Interviewer: The target is a LuxR family transcriptional regulator from Actinomycetes: MTRVSLAALARDLLALARAADTGRIATTVHGGYDRSLRQTLMALRQGEHVHEHPGEVTVHVLHGRVRLVSGRDSWEGRPGDLLVMPERRHRMEAVQDCAFLFTTAR

The starting nanobody, numbered sequentially along its chain, is: QLQLVESGGGLVQAGGSLRLSCTASGSYLLIGWFRQGPGKEREFVAYIDRADPKTYYADSVKGRFTISRDNAKNTLYLQMNSLKSEDTAVYYCAAYDVSSDEHRTVWGKGTRVTVSS

Backbone model:
């Protein structure tokens, strides 16, 4: 059994995202080539964004504030929120420095 | 318990190159390089994700440094090119240890890099 503190890891990633040239840092918490479930923790500096391809995705917001944009629609996520993403291309925007856990299935 | 051992530091002239290595023993998630110059705070240099070969760099080293890993040898590398005097520092390998309930970053002892002008 492997235990990971998402809160502790999120704090580390937030500090790294503020220092990174892209303002973004991600780490694979669980998964790999041989697994169907992938969980990635990502941190973004305020004003940064990431794009995701369509697919089955949930996002658990751990820190800060994030906005999901897909087409003309937008939604906002705050710490503790679980976002069940539309199966369309979407953009995650950091309203504040933020950290969130992506869960995807292959 | 996760242990990290750096090597490859030394004296090099400005414009030169050097390759650092970090050998890990144990389980980790987040592994990368940091440095601390004389009289300065420790700062982020580079990070590579364990599952995807995605790399991340501090603005001050982007384009000059390349991070990579060799999973068969459980070793992390930092290729440093076009070295400048401001790159003089003790370079540390650091990783997030997932083998203990304390969930903490483990640091190596560091390897000194001196860039002479």
């Amino acid at each position: 059994m492997t235990r990971v503190s998402l809160a502790a890891l999120a704090r580390d990633l937030l500090a790294l995202a503020r220092a990174a040239d892209t303002g973004r840092i991600a780490t694979t918490v669980h998964g790999g080539y041989d697994r169907s479930l992938r969980q990635t923790l990502m941190a973004l500096r305020q004003g940064e964004h990431v794009h995701e391809h369509p697919g089955e995705v949930t996002v658990h917001v751990l820190h800060g504030r994030v906005r999901l944009v897909s087409g003309r629609d937008s939604w906002e996520g705050r710490p503790g929120d679980l976002l069940v993403m539309p199966e369309r291309r979407h953009r995650m925007e950091a309203v504040q420095d933020c950290a969130f856990l992506f869960t995807t299935a292959r | 318990q996760l242990q990290l051992v750096e090597s490859g530091g030394g004296l090099v002239q400005a414009g030169g190159s050097l390759r650092l290595s970090c050998t890990a023993s144990g389980s980790y998630l987040l592994i990368g390089w940091f440095r601390q110059g004389p009289g300065k705070e420790r700062e982020f240099v580079a990070y590579i994700d364990r599952a995807d070969p995605k790399t991340y760099y501090a603005d001050s080293v982007k384009g000059r440094f390349t991070i990579s890993r060799d999973n068969a040898k459980n070793t992390l590398y930092l290729q440093m090119n076009s070295l400048k005097s401001e790159d003089t520092a003790v370079y540390y390998c650091a990783a997030y240890d997932v083998s203990s309930d304390e969930h903490r970053t483990v640091w190596g002892k560091g390897t000194r890099v001196t860039v002479s002008s």

Designer: None of these binders has been made or assayed, so every structure and outcome is a prediction.

Interviewer: What do Y96F and T105D do in the binder's CDR3 loop?

Designer: Predicted affinity increases, and the pair becomes the baseline. Phe96 keeps tyrosine's contact with Leu9 on the target helix and adds neighbouring Ala8. Asp105 trades a hydrogen bond to target Asp12 for a nearby like charge. That makes Phe96 the likelier contributor, though neither substitution is isolated.

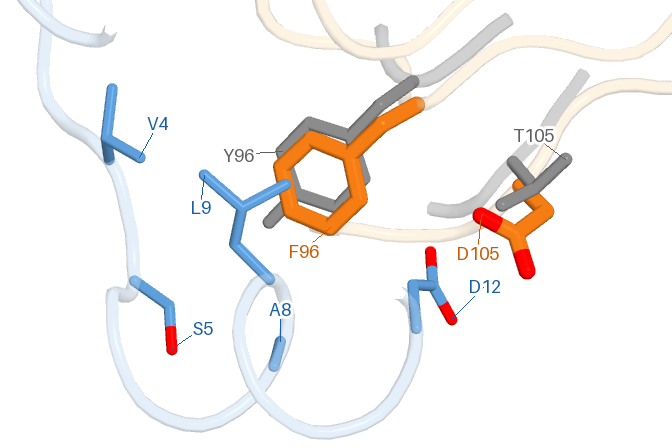
Y96F and T105D near target Ala8, Leu9 and Asp12, with old side chains gray, new ones orange and target residues blue. Each close-up shows one of several predicted models, with close polar atoms joined by dashes; the text goes by what most predictions agree on, which may be fewer bonds.

Interviewer: What about D49E in CDR2, with D101T in CDR3?

Designer: That variant ranks worse. The longer Glu49 loses aspartate's hydrogen bond to Thr27 on the target strand, and Thr101 gives up a salt bridge to target Arg3. The bridge from binder Asp52 to target Arg38 also disappears.

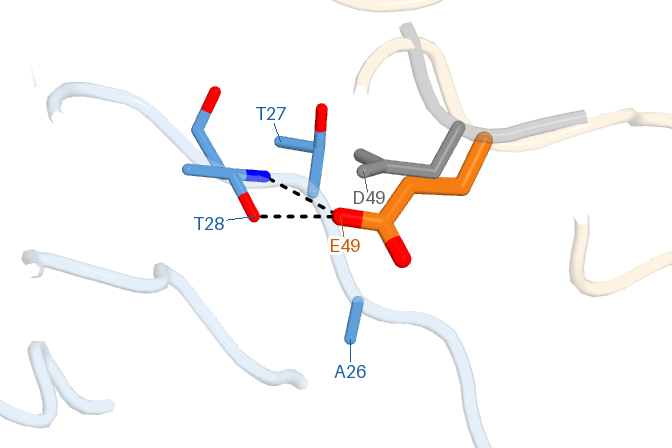
D49E beside target Ala26, Thr27 and Thr28.

Interviewer: And F96S with D105G?

Designer: Predicted binding is about unchanged, so the baseline stays. Ser96 exchanges packing against the helix for a hydrogen bond to target Asp12, while Gly105 removes the like charge. Gains and losses may cancel, including several elsewhere in the interface.

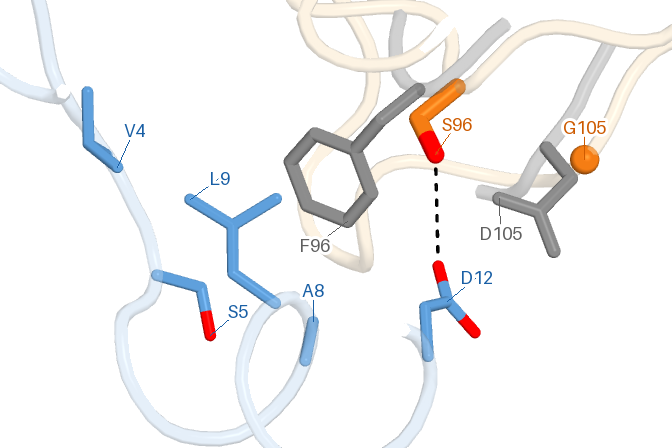
F96S and D105G near target Ala8, Leu9 and Asp12.

Interviewer: How do D52L in CDR2 and Y56F just beyond it fare?

Designer: They are predicted to impair binding greatly. Leu52 meets target Tyr33 but cannot keep the salt bridge to target Arg38. Phe56 still lies against the strand, without the hydroxyl that bonds to target Ala26's backbone. Either polar loss could be responsible.

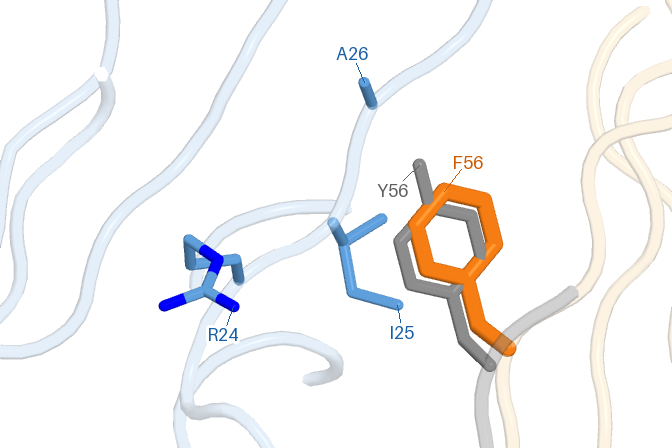
Y56F against target Arg24, Ile25 and Ala26.

Interviewer: Suppose D49E comes with S100P in CDR3?

Designer: Predicted affinity decreases sharply. Pro100 gains a backbone hydrogen bond to target Arg3, but Glu49 makes none of aspartate's bonds to target Thr27 and Thr28. Binder Arg50 also loses its bonds to the strand, and binder Asp101 its salt bridge. Glutamate may simply be too long here.

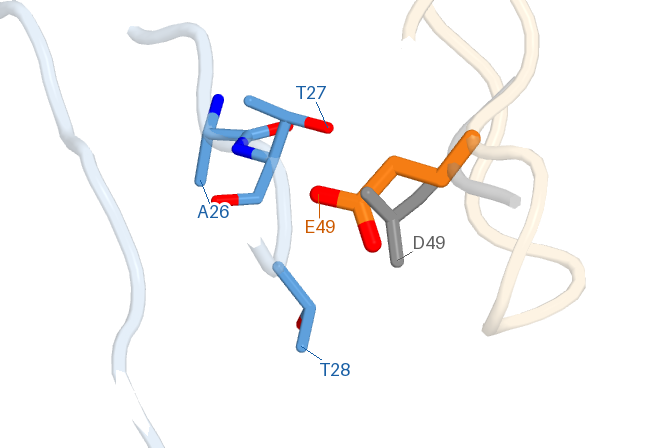
D49E alongside target Ala26, Thr27 and Thr28.

Interviewer: What does F96H do alone?

Designer: The variant is predicted to bind more weakly. His96 retains contact with target Ala8 and Leu9 and adds a hydrogen bond to target Asp12, so the contacts don't explain the drop. Burying a more polar ring may carry a cost.

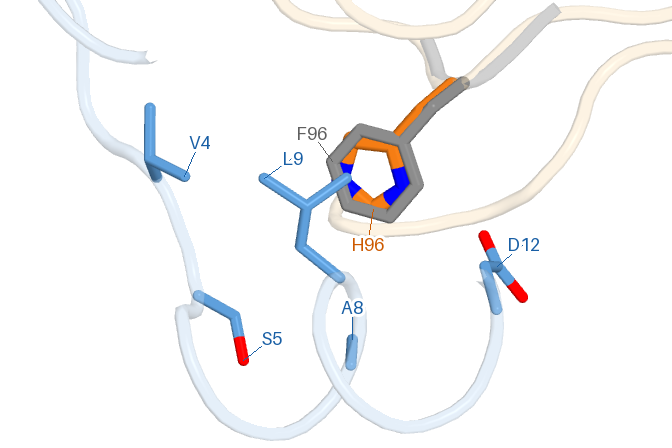
F96H near target Ala8, Leu9 and Asp12.

Interviewer: How about Y47L, just before CDR2, with D49T?

Designer: The pair ranks about level with the baseline and isn't kept. Both positions lose their hydrogen bonds to the strand, and binder Leu30 loses its helix contacts. Leu47 newly reaches target Leu16, which may compensate in part.

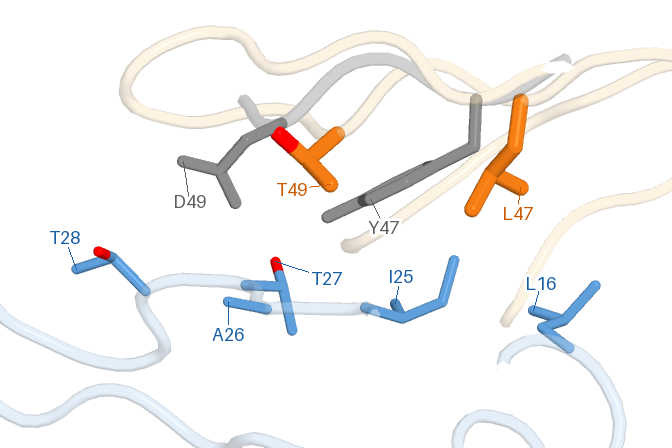
Y47L and D49T with target Leu16, Ile25, Thr27 and Thr28.

Interviewer: What happens with D49R and Y56D?

Designer: Predicted affinity decreases, and the binder sits differently. Arg49 bonds to the backbone of target Gly31 instead of the threonines. Asp56 loses tyrosine's hold on the strand and lies near target Asp34, where the charges probably repel.

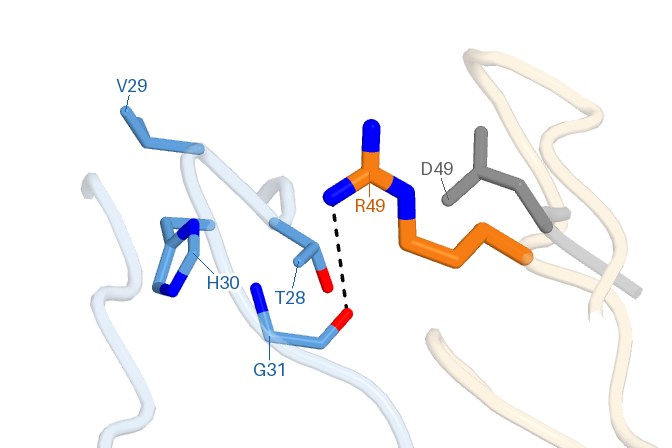
D49R near target Thr28 and Gly31, with the old binder laid onto the new pose.

Interviewer: And F96N together with D101T?

Designer: This round is predicted to impair binding. Asn96 bonds to target Asp12 but gives up the ring's packing on the helix, while Thr101 again forfeits the salt bridge to target Arg3. Their costs can't be separated.

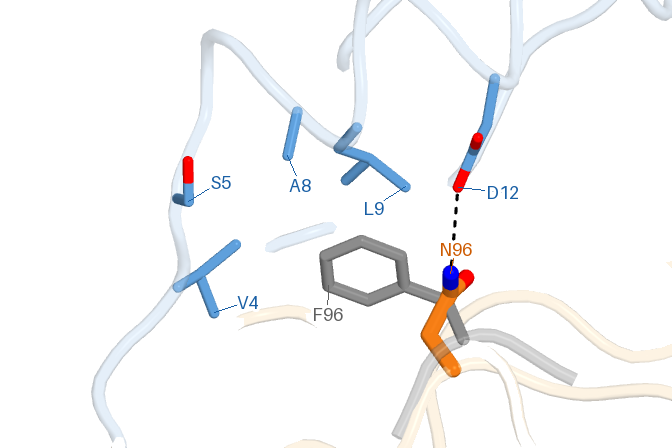
F96N beside target Ala8, Leu9 and Asp12.

Interviewer: What about R50W in CDR2 and V98I in CDR3?

Designer: That design is predicted to bind more tightly, and both substitutions enter the baseline. Arg50 bonds to the backbone of target Thr28 and Val29; Trp50 keeps the first bond and also rests against that threonine. Ile98 only grazes target Thr2 and Val4, much as valine grazes the latter. Extra nonpolar surface at either position might help.

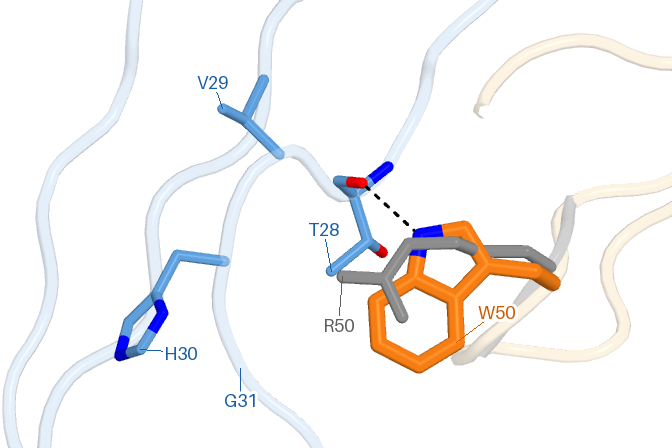
R50W along target Thr28 through Gly31.

Interviewer: How do A51W in CDR2 and H103Q in CDR3 compare?

Designer: They leave predicted affinity much the same and aren't carried forward. Trp51 extends beyond target Thr28 to Gly32, Tyr33 and Arg38. Gln103 preserves histidine's bonds to the backbone of target Arg3 and Ser5, with less packing. Touching more of the target need not improve a design.

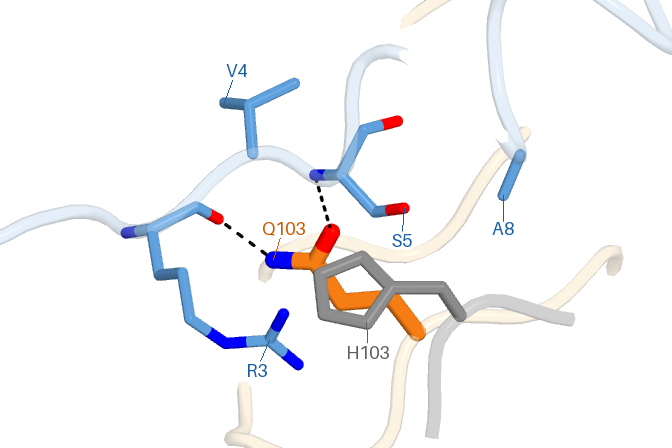
H103Q near target Arg3, Val4 and Ser5.

Interviewer: What is the effect of D49H alone?

Designer: It ranks far worse. The binder can no longer be placed reliably, so the new contacts are unknown. A bulkier ring presumably cannot reproduce aspartate's fit against target Thr27 and Thr28.

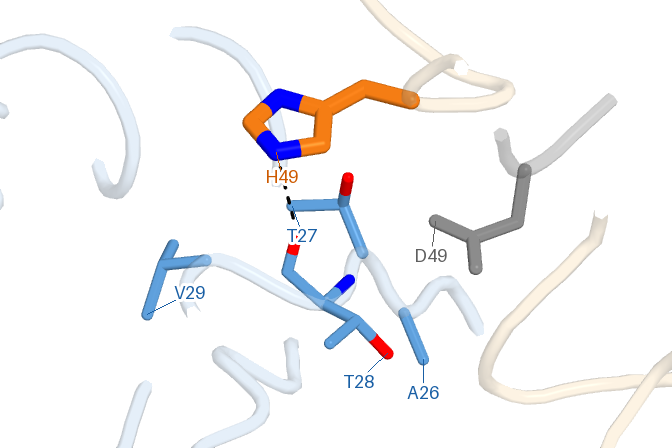
D49H with target Ala26 through Val29.

Interviewer: And Y47T alone?

Designer: It is predicted to improve binding and joins the baseline. Tyr47 lies against target Ile25 and bonds to target Thr27 and the Ala26 backbone, whereas Thr47 merely brushes that isoleucine. Those losses don't account for a gain, though a smaller residue might let its neighbours settle better.

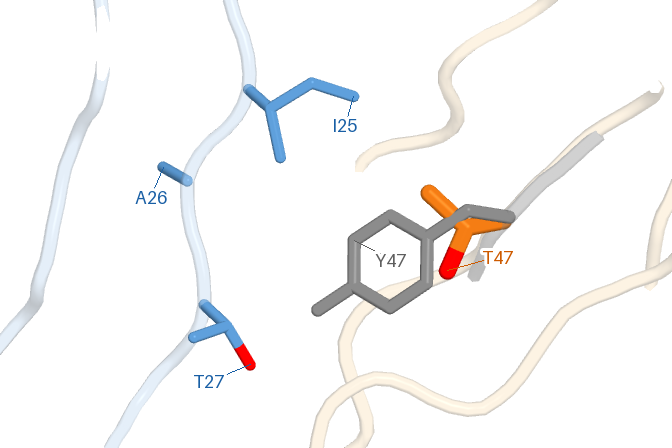
Y47T beside target Ile25, Ala26 and Thr27.

Interviewer: What does L30N do in CDR1?

Designer: Predicted affinity decreases steeply, and no dependable binding arrangement emerges. Leu30 nestles against Leu9, Asp12, Leu13 and Leu16 of the target helix. Asparagine is similar in size but polar, which probably suits that leucine-rich face poorly.

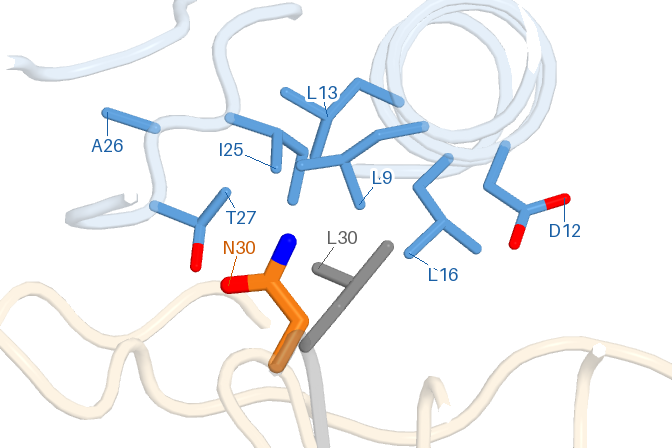
L30N near target Leu9, Leu13 and Leu16, with the variant laid onto the earlier design's pose.

Interviewer: What about its neighbour, L29F, combined with F96M?

Designer: The combination ranks far worse, with its placement uncertain. In the baseline, Leu29 contacts target Val4, and Phe96 contacts target Ala8 and Leu9. Both replacements remain hydrophobic, suggesting that shape matters at one or both sites.

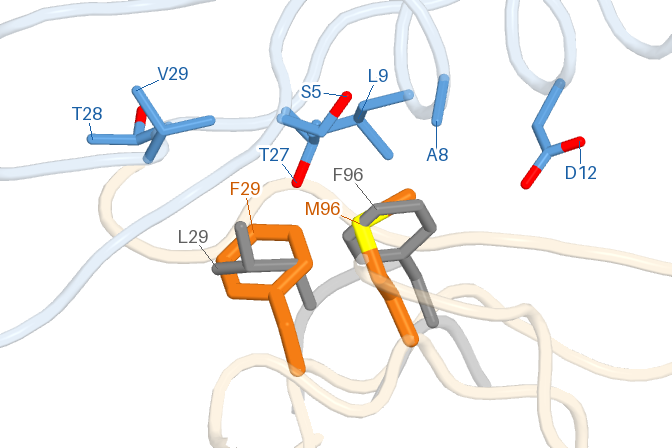
L29F and F96M with target Ala8, Leu9, Asp12 and Thr27.

Interviewer: How does D49H fare alongside W50D?

Designer: The variant is predicted to bind much more weakly, again without a trustworthy pose. It gives up the aspartate that bonds to the target threonines and the ring that covers target Thr28 and Gly31. Moving the negative charge along by one residue does not appear to rescue His49.

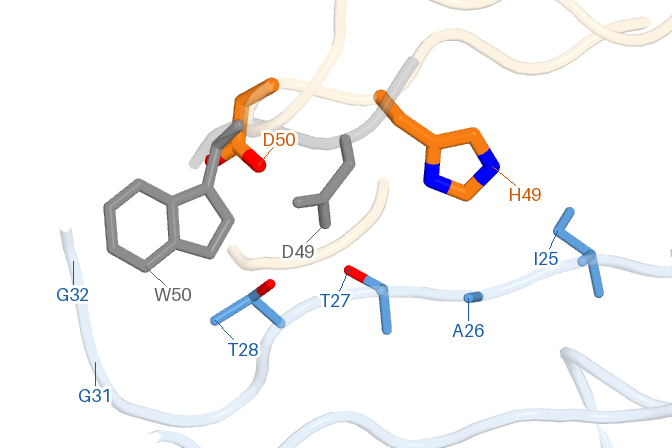
D49H and W50D near target Thr27, Thr28 and Gly31.

Interviewer: And Y56Q with D105K?

Designer: Predicted affinity decreases greatly. Gln56 still touches target Ile25 and bonds to target Thr22, but loses tyrosine's broader packing and its bond to the target Ala26 backbone. Lys105 removes the like charge yet hardly reaches target Asp12, so it probably offers little in return.

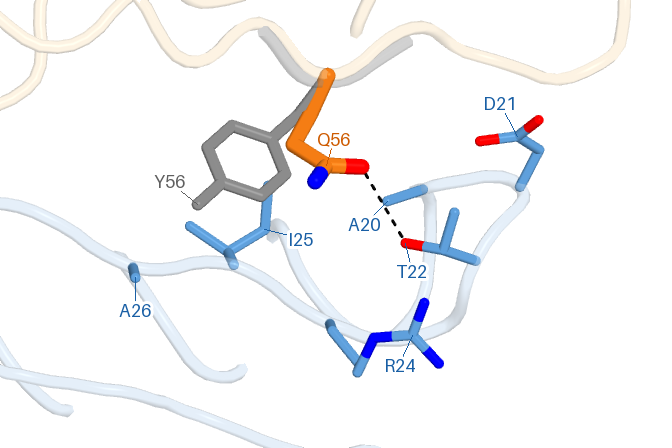
Y56Q among target Thr22, Arg24, Ile25 and Ala26.

Interviewer: What happens when W50R restores the arginine?

Designer: It ranks about the same, so Trp50 stays. Arginine regains the bond to target Val29's backbone and loses the packing on target Thr28 and Gly31. That seems an even trade, and it cautions against crediting tryptophan alone for the earlier gain with V98I.

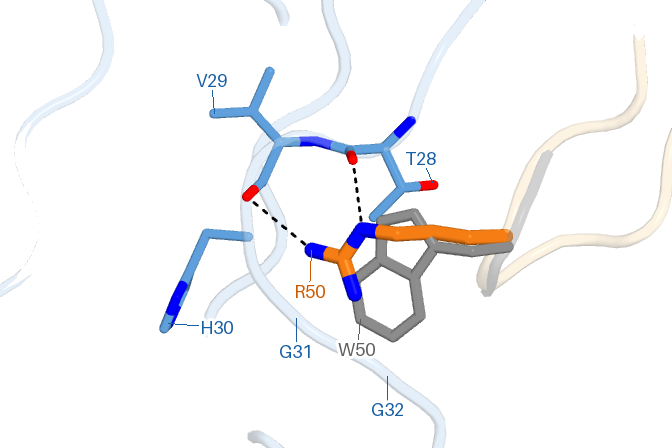
W50R beside target Thr28, Val29 and Gly31.

Interviewer: Which design is best overall?

Designer: The one carrying Y47T, R50W, Y96F, V98I and T105D. It ranks far better than the start, and its interface is confidently predicted: QLQLVESGGGLVQAGGSLRLSCTASGSYLLIGWFRQGPGKEREFVATIDWADPKTYYADSVKGRFTISRDNAKNTLYLQMNSLKSEDTAVYYCAAFDISSDEHRDVWGKGTRVTVSS

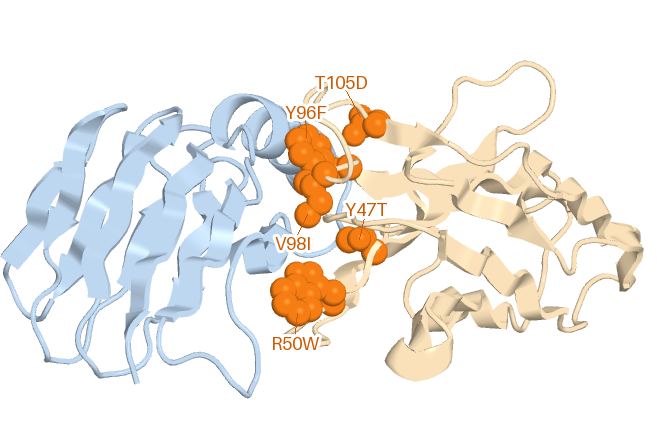
The whole final complex, with the target pale blue, the binder pale orange and side chains that differ from the start as orange spheres.

Interviewer: So what does this target want from a binder?

Designer: The predictions favor hydrophobic side chains along its helix, supplied by binder Leu30, Phe34, Phe44 and Phe96. Against its strand, they favor a short hydrogen-bonding aspartate at binder position 49 and tyrosine's ring and hydroxyl at 56, although position 56 is only ever changed in pairs. Binder Asp101 and Lys62 add salt bridges to target Arg3 and Asp21, respectively.

On the binder, a small threonine is preferred to tyrosine at 47, while 50, 51 and 103 show some tolerance. The predictions argue against asparagine at 30, histidine at 96 and longer or bulkier residues at 49, and against assuming that an extra hydrogen bond makes a better design.